Target, the Mu-like prophage FluMu protein gp41 (possibly a single domain of it): MDDQSNKQWDGLTISGELRIGVYYAGSLHKRFTLRMPVTGDLIAAQELHPNGPLQLVTVEVYRRQLLALGDIPPEHLTTDLLRSSLAEFDLGVIADADEELEKKLMPPSADSPTGGESSTD

Starting binder, a 92-residue minibinder: VDFFDEDDFDEDEEFLEDLDDNLDDMDEDELDRALRFFAILNTRLQRALRYYVQAARRGGRRGRHFLRKFRRLFRIFMRQYRKLLKAYRKRR

The two are predicted to dock like this:
């Protein structure tokens, strides 16, 4: 049927641009596309790094969510590359994009307020 | 032991969000205490993550719910930690 080309990502991504960029194969790569996180992202990241610091788990989660970073081939967009080459500022850029994507897809007032402002818990 | 009550996460989130109001006014001793609190919180979050990943794998509904809340809390944690480190470096 039509409508099948990458439909799973339609409306479930955000694009952005790193400030510093990741140097790879002679070029600096800045443009990225980040997909919505799924439950398996944290599970897989924690299992890959069961004793690793939370910062490493975070990098692994974002590596899984990155559909693209510049022209880096997907098979070379790895956690090791990000650990060695992603600036701390740019990790923040990705984190901000992840938050913006969550707000767009799961706005607080979508079917809210179920709990109201006096919500406990 | 381990915890891991959803109410504890709400308190941690409130603390982290309130940090913005105080960062510019913190002296060096306050920044040191905040850094030590972040180290403690980091340890708690690592243990909680490990526990709830195992619970989610066993099919636990609470484990999956926790993992969604954890993602939000962890993002806030990392953002505020970066701000705290920046404030600390400016004092040098």
């Amino acid at each position: 049927m039509d409508d099948q080309s990458n439909k799973q990502w339609d409306g479930l991504t955000i694009s952005g641009e790193l400030r510093i960029g990741v140097y790879y194969a002679g070029s600096l790569h800045k443009r990225f596309t980040l997909r919505m996180p799924v439950t398996g992202d944290l599970i897989a990241a924690q299992e890959l790094h069961p004793n690793g610091p939370l910062q490493l788990v975070t990098v692994e989660v974002y590596r899984r969510q990155l559909l693209a970073l510049g022209d880096i081939p997907p098979e070379h967009l790895t956690t090791d590359l990000l650990r060695s080459s992603l600036a701390e500022f740019d990790l923040g850029v990705i984190a901000d994009a992840d938050e913006e994507l969550e707000k767009k897809l799961m706005p607080p007032s979508a079917d809210s307020p179920t709990g109201g402002e006096s919500s406990t818990d | 032991v381990d915890f891991f009550d959803e109410d504890d996460f709400d308190e941690d989130e409130e603390f982290l969000e309130d940090l913005d109001d105080n960062l510019d006014d913190m002296d060096e001793d306050e920044l040191d205490r905040a850094l030590r609190f972040f180290a403690i919180l980091n340890t708690r979050l690592q243990r909680a993550l490990r526990y709830y990943v195992q619970a989610a794998r066993r099919g636990g509904r609470r484990g999956r719910h926790f993992l969604r809340k954890f993602r939000r809390l962890f993002r806030i944690f990392m953002r505020q930690y970066r701000k705290l480190l920046k404030a600390y470096r400016k004092r040098r």

The site is mostly helical. It includes a largely nonpolar patch around target Leu42, Ile43, Leu54 and Thr58, a loop from target His49 to Pro53, and the acidic target residues Glu47, Asp98, Glu99 and Glu102. The binder meets it with helices 2 and 3.

All structures and outcomes here come from computation, with nothing measured by experiment. Each variant is made from the best design so far, the current lead, and compared with it. Residues belong to the binder unless labelled as the target's.

## Variant 1

Checked in silico, Asp10Asn, Val53Ile and Arg79Asp look like a downgrade. The model cannot place this variant reliably, so only the old contacts guide us. Val53 rests against target Ile43 and Gln46, and Arg79 forms a salt bridge with target Glu99. Aspartate would put like charges together there, a plausible cost.

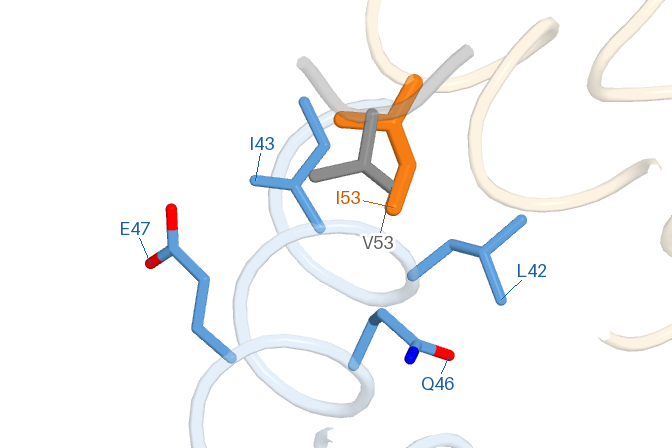
Val53Ile near target Leu42, Ile43, Gln46 and Glu47, with the old side chain gray, the new one orange and target residues blue. Here and below, any dashes link polar atoms that lie close in one sampled model; the text follows the consensus of the predictions, so the two can differ.

## Variant 2

Bearing Asn42Trp, Arg50Gln, Leu67His and Arg75Tyr, the binder is predicted to bind less strongly. No dependable pose emerges. Histidine brings polarity to where Leu67 meets target Ile43, and tyrosine cannot reproduce the salt bridges from Arg75 to target Asp98 and Glu102. Either could matter.

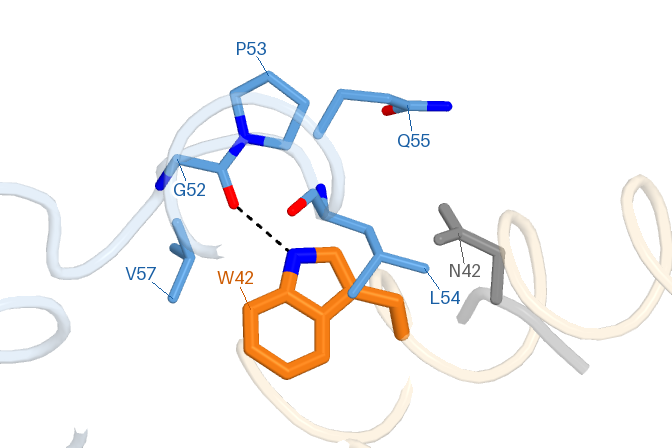
Asn42Trp beside target Gly52, Pro53, Leu54 and Gln55.

## Variant 3

Owing to Leu45Ile, Arg50Gly, Phe74Arg and Met78His, the modelled complex weakens. Its geometry is uncertain. In the current lead, Phe74 lies against target Leu54 and Thr58, and Met78 against target Gln55. Burying an arginine on that mostly nonpolar surface would probably be costly.

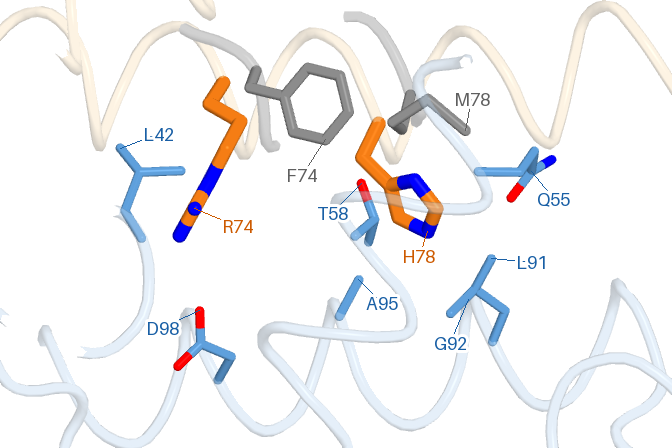
Met78His and Phe74Arg near target Leu42, Gln55 and Thr58.

## Variant 4

It seems that Asn42Met, Val53Tyr, Phe74Trp and Arg82His are together unfavorable to predicted binding. The binder finds no convincing placement. Val53 and Phe74 already sit against the target, so larger rings may crowd the interface. Asn42 touches target Leu54, while Arg82 only grazes target Glu88 and Gly92.

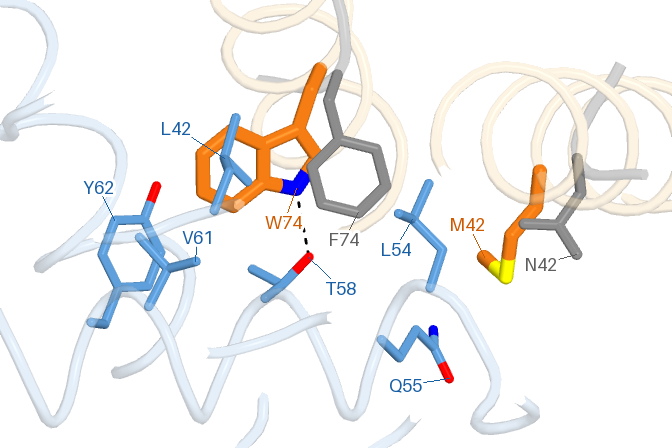
Phe74Trp and Asn42Met near target Leu42, Leu54 and Thr58.

## Variant 5

With Asp10Thr, Gln46Met and Arg57Tyr in place, the binder is predicted to underperform the current lead. Its pose is unresolved. Methionine cannot donate the hydrogen bond that Gln46 gives to the backbone of target Gly52, which may be the problem. Tyrosine also gives up the salt bridge from Arg57 to target Glu47.

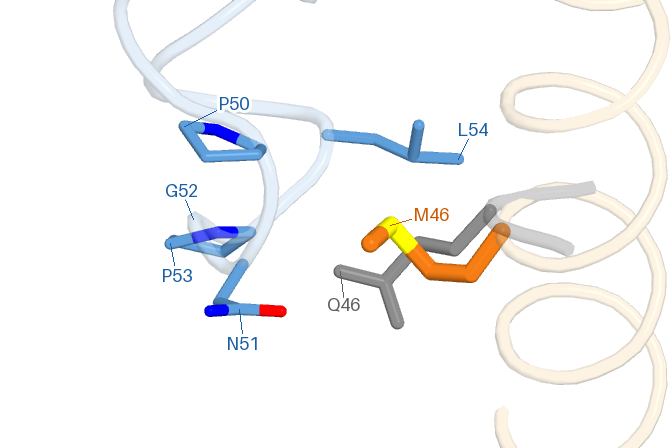
Gln46Met, overlaid on the earlier design's pose, beside target Pro50 through Leu54.

## Variant 6

Predicted affinity after Asp10Lys, Arg75Tyr and Arg82Asn: reduced. Again there is no trustworthy pose. Asp10 has no lasting target contact and Arg82 only a faint one, so suspicion falls on losing Arg75, whose positive charge suits target Asp98 and Glu102.

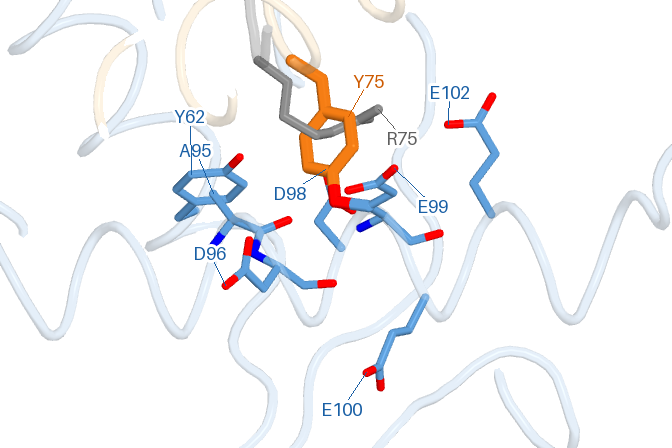
Arg75Tyr near target Asp98, Glu99 and Glu102.

## Variant 7

Checked in silico, Leu45Ile, Ala48Thr, Phe74Met and Met78Phe look like an upgrade. Met74 keeps the contacts of Phe74 with target Leu54 and Thr58 and adds target Leu42. Phe78 keeps target Gln55 and also reaches target Leu54 and Thr58. A flexible chain and a ring have traded places one helical turn apart, which may fill the patch better.

Ile45 still touches target Leu54, Thr48 makes no steady contact, and Arg79 gains a salt bridge to target Asp96. All four substitutions carry forward as the current lead.

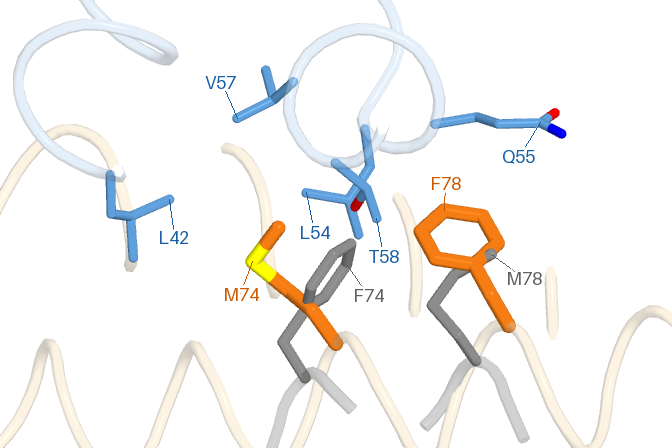
Phe74Met and Met78Phe near target Leu42, Leu54, Gln55 and Thr58.

## Variant 8

Bearing Gln46Asn, Arg71Lys and Leu85Ile, the binder is expected to bind far less strongly. These substitutions look conservative, yet no reliable pose results. The shorter asparagine may not reach the backbone of target Gly52. Lysine keeps the charge but lacks the broad guanidinium group of Arg71, which lies on target Pro37 and pairs with target Asp98.

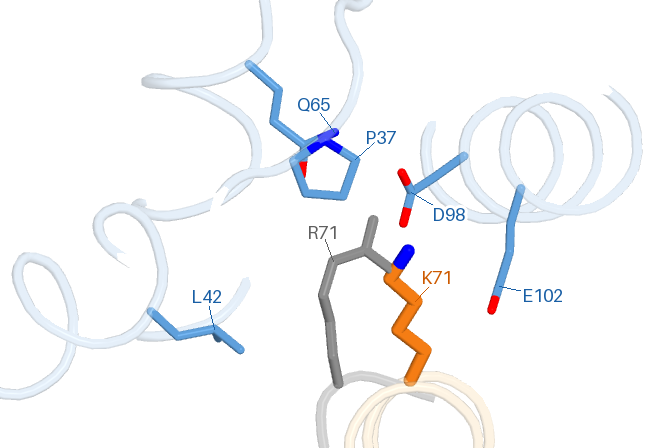
Arg71Lys near target Pro37, Gln65 and Asp98.

## Variant 9

Owing to Gln46Lys, Arg50Gly and Arg64Val, the modelled complex strengthens greatly. Lys46 retains the contacts with target Gly52 and Leu54, and adds hydrogen bonds to target Gln46 and the backbone of target His49. A long side chain ending in a hydrogen-bond donor suits a loop with exposed carbonyl oxygens.

Gly50 gives up the bond from Arg50 to the backbone of target Pro50 and only brushes target Gln46, perhaps leaving room for the lysine. Val64 touches target Thr39, as Arg64 did. Arg50Gly also appears in the weaker variant 3, so context matters and the credit stays with the set. This becomes the current lead.

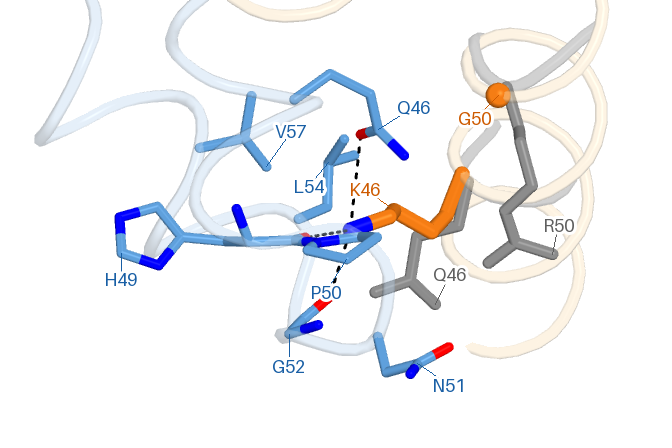
Gln46Lys and Arg50Gly near target Gln46, His49, Pro50, Gly52 and Leu54.

## Variant 10

It seems that Val53Gln, Arg75Lys and Phe78Pro are highly unfavorable to predicted binding. The model settles on no clear pose. Proline removes the ring lying on target Leu54 and Gln55 and probably distorts helix 3. Glutamine adds polarity beside target Ile43, and lysine may engage the target's acids less fully than Arg75.

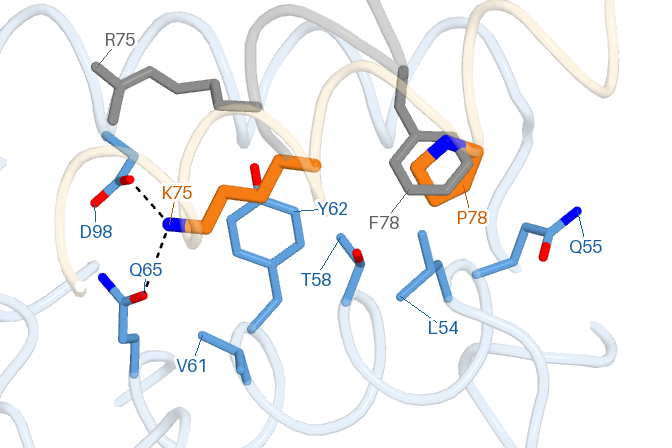
Arg75Lys and Phe78Pro near target Leu54, Gln55, Thr58 and Asp98.

## Variant 11

With Val1Ser, Asn22Glu and Ala87Val in place, the binder is predicted to outperform the current lead. These positions lie at the N-terminus, in helix 1 and in helix 3, and none steadily touches the target before or after. Arg57 even loses its contact with target Ile43, so the contacts do not explain the gain. All three carry forward.

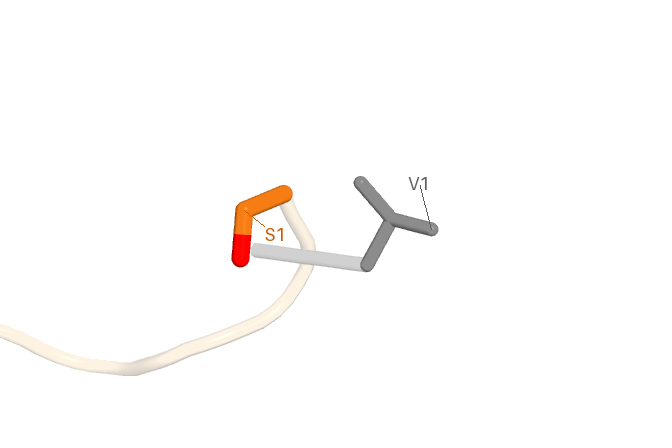
Val1Ser, with no target residue close enough to show.

## Variant 12

Predicted affinity after Gly50Leu, Val53Ile, Met74Ile and Arg82Thr: sharply reduced. Leu50 makes no steady contact. Ile53 keeps target Ile43 and Gln46 but loses target Glu47, and Arg57 stops packing against that glutamate too. Extra bulk at positions 50 and 53 may shift helix 2.

On helix 3, Ile74 keeps the partners of Met74, and Thr82 exchanges faint contacts for target Phe89. Phe78 gains target Thr58 while Leu67 loses target Leu42.

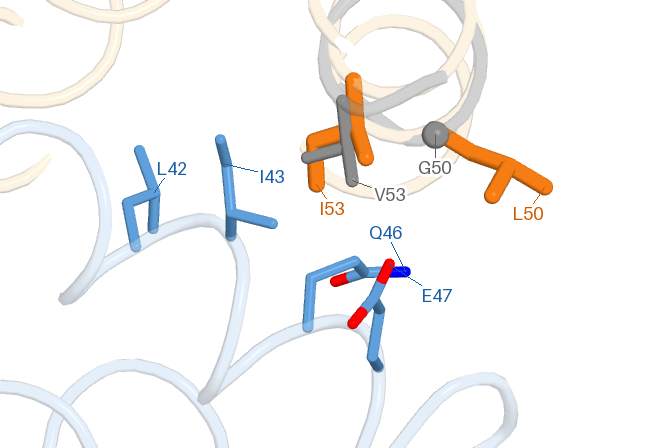
Val53Ile and Gly50Leu near target Leu42, Ile43, Gln46 and Glu47.

## Variant 13

Checked in silico, Glu11Phe, Leu49Gln, Arg71Ala and Arg89Ala look like a severe downgrade. The binding mode is undetermined. Glutamine puts a polar group where Leu49 covers target Leu42 and Gln46. Alanine cannot keep the hold of Arg71 on target Pro37, Gln65 and Asp98. These seem likelier causes than the two peripheral changes.

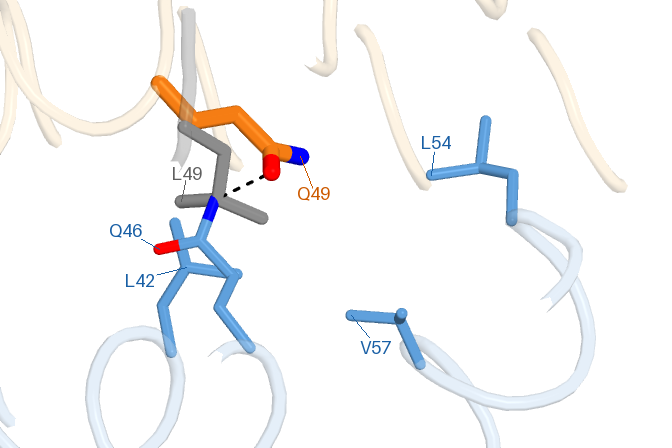
Leu49Gln near target Leu42, Gln46, Leu54 and Val57.

## Variant 14

Bearing Asp29Arg, Ile40Arg and Gln80Val, the binder is predicted to bind less strongly. None of these positions has a steady target contact in either form, so any effect is probably indirect. Lys46 slips off target Leu54 and Arg79 loses target Asp96, although Arg72 gains a salt bridge to target Glu102.

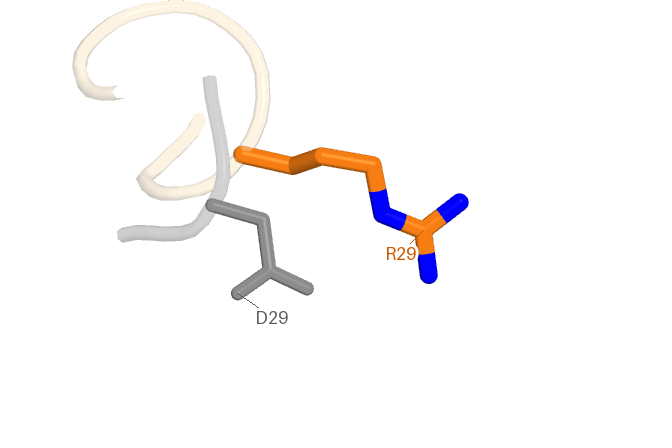
Asp29Arg, with no target residue near enough to draw.

## Variant 15

Owing to Asn42Ile, Gly50Thr, Val53Arg and Arg79Asn, the modelled complex weakens greatly. No credible pose is found. Arginine may be too large and polar for the place of Val53 against target Ile43, and asparagine forfeits the salt bridges from Arg79 to target Asp96 and Glu99.

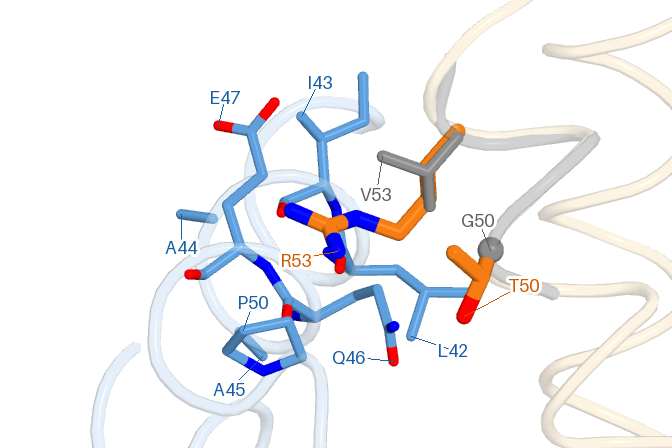
Val53Arg and Gly50Thr, overlaid on the earlier design's pose, near target Ile43, Gln46, Glu47 and Pro50.

## Variant 16

It seems that Asp21Glu, Phe37Leu and Asn42Ala are strongly unfavorable to predicted binding. Ala42 touches target Leu54 as Asn42 does, and the other two positions stay off the interface. Lys46 gains contacts with target Pro50, Pro53 and Val57, but Val53 loses target Glu47, Arg71 loses target Gln65, and Arg79 loses target Asp96. The binder may be sitting differently, though the cause is unclear.

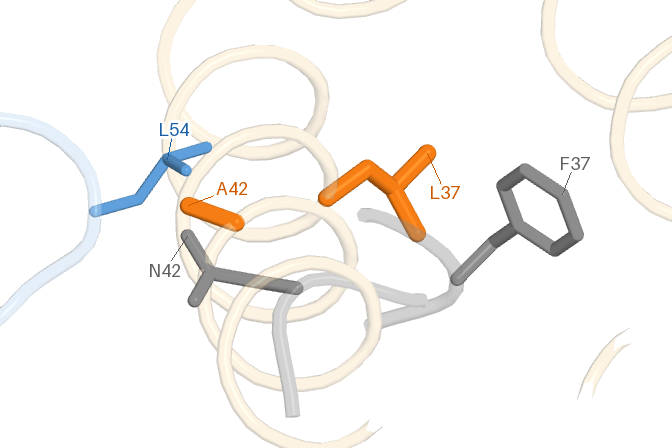
Asn42Ala and Phe37Leu, shown with target Leu54.

## Variant 17

With Ala56Arg, Phe78Tyr and Arg79Tyr in place, the binder is predicted to fall far short of the current lead. Its placement is uncertain. Arginine could crowd target Ile43, which Ala56 touches, and Tyr78 would bring a hydroxyl toward target Leu54 and Gln55. Tyr79 lacks the charge to pair with target Asp96 and Glu99.

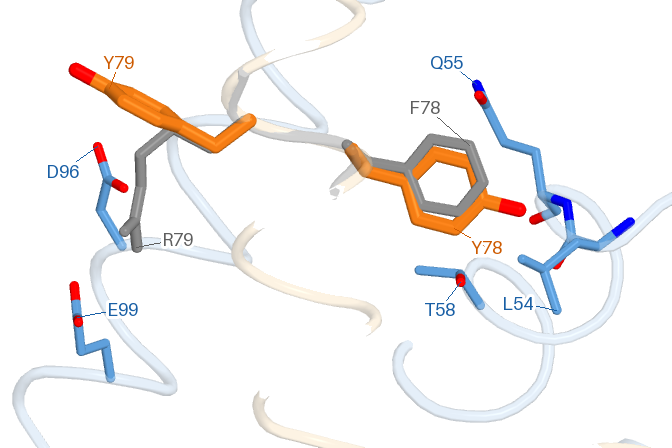
Phe78Tyr and Arg79Tyr, overlaid on the earlier design's pose, near target Leu54, Gln55, Asp96 and Glu99.

## Variant 18

Predicted affinity after Glu11Lys, Arg57Ser and Arg82Tyr: about unchanged. Ser57 replaces the packing and salt bridge to target Glu47 with a hydrogen bond. Tyr82 improves on the faint contacts of arginine, bonding to target Gln55 and resting on target Glu88, while Lys11 stays off the interface. Gains and losses may cancel, and the current lead is kept.

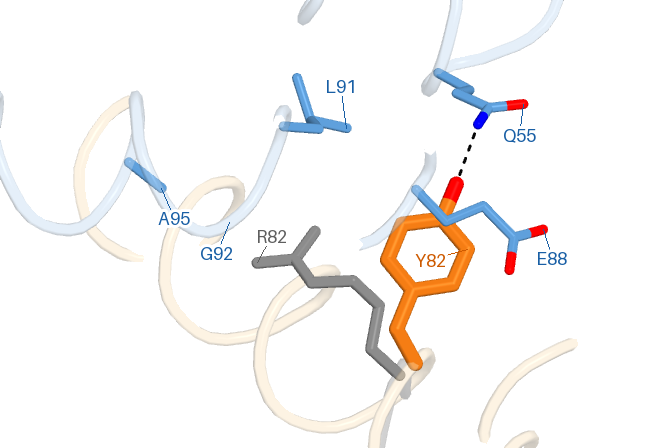
Arg82Tyr near target Gln55, Glu88, Leu91 and Gly92.

## Variant 19

Checked in silico, Glu11Asp, Asn42Lys and Leu67Phe look like a major downgrade. Lys42 still meets target Leu54, Phe67 still meets target Leu42 and Ile43, and Asp11 has no steady partner. Lys46 and Phe78 even gain contacts, so the contacts do not account for the drop. A charge beside a leucine, or an oversized ring, may fit poorly.

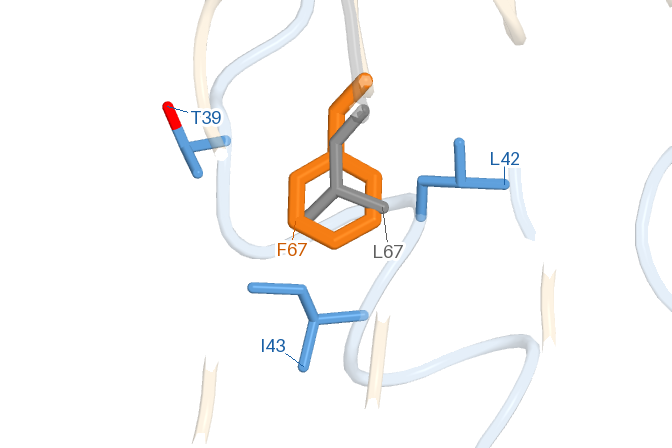
Leu67Phe near target Thr39, Leu42 and Ile43.

## The overall best design

The best design is variant 11, which also carries the substitutions of variants 7 and 9. It is predicted to bind far better than the starting design, with a confidently modelled interface.

Final sequence: SDFFDEDDFDEDEEFLEDLDDELDDMDEDELDRALRFFAILNTRIKRTLGYYVQAARRGGRRGVHFLRKFRRLMRIFFRQYRKLLKVYRKRR

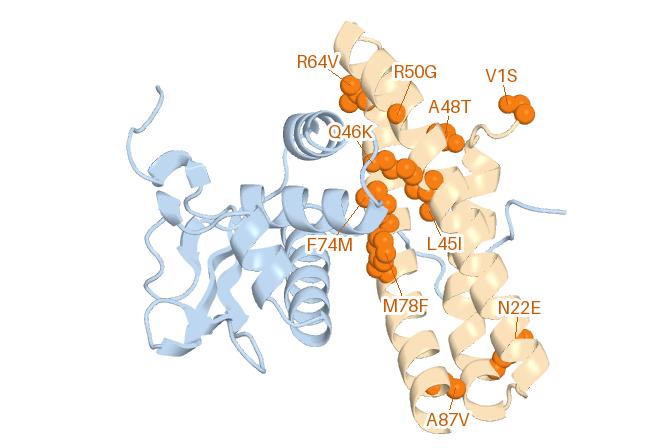
The final complex, with the target pale blue, the binder pale orange and side chains that differ from the start as orange spheres.

## What this target wants

The predictions favor a close-fitting nonpolar core over target Leu42, Ile43 and Leu54. It uses aliphatic Ile45, Leu49 and Leu67, small Val53 and Ala56, flexible Met74 and aromatic Phe78, with Val64 against target Thr39. Asn42 is worth keeping, since every variant that replaces it fares worse.

Around that core, they favor a long hydrogen-bond donor, Lys46, facing the target's loop, with glycine nearby at position 50. Arginines at 71, 75 and 79 complement target Asp96, Asp98, Glu99 and Glu102. Arg57 pairs with target Glu47 but appears more negotiable, as does position 82.

The predictions argue against extra bulk at 53, polar or charged groups in the core, proline in helix 3, and replacing the arginines at 71, 75 and 79, even with lysine where that is tried. Because every variant combines substitutions, these preferences are inferences from groups of changes.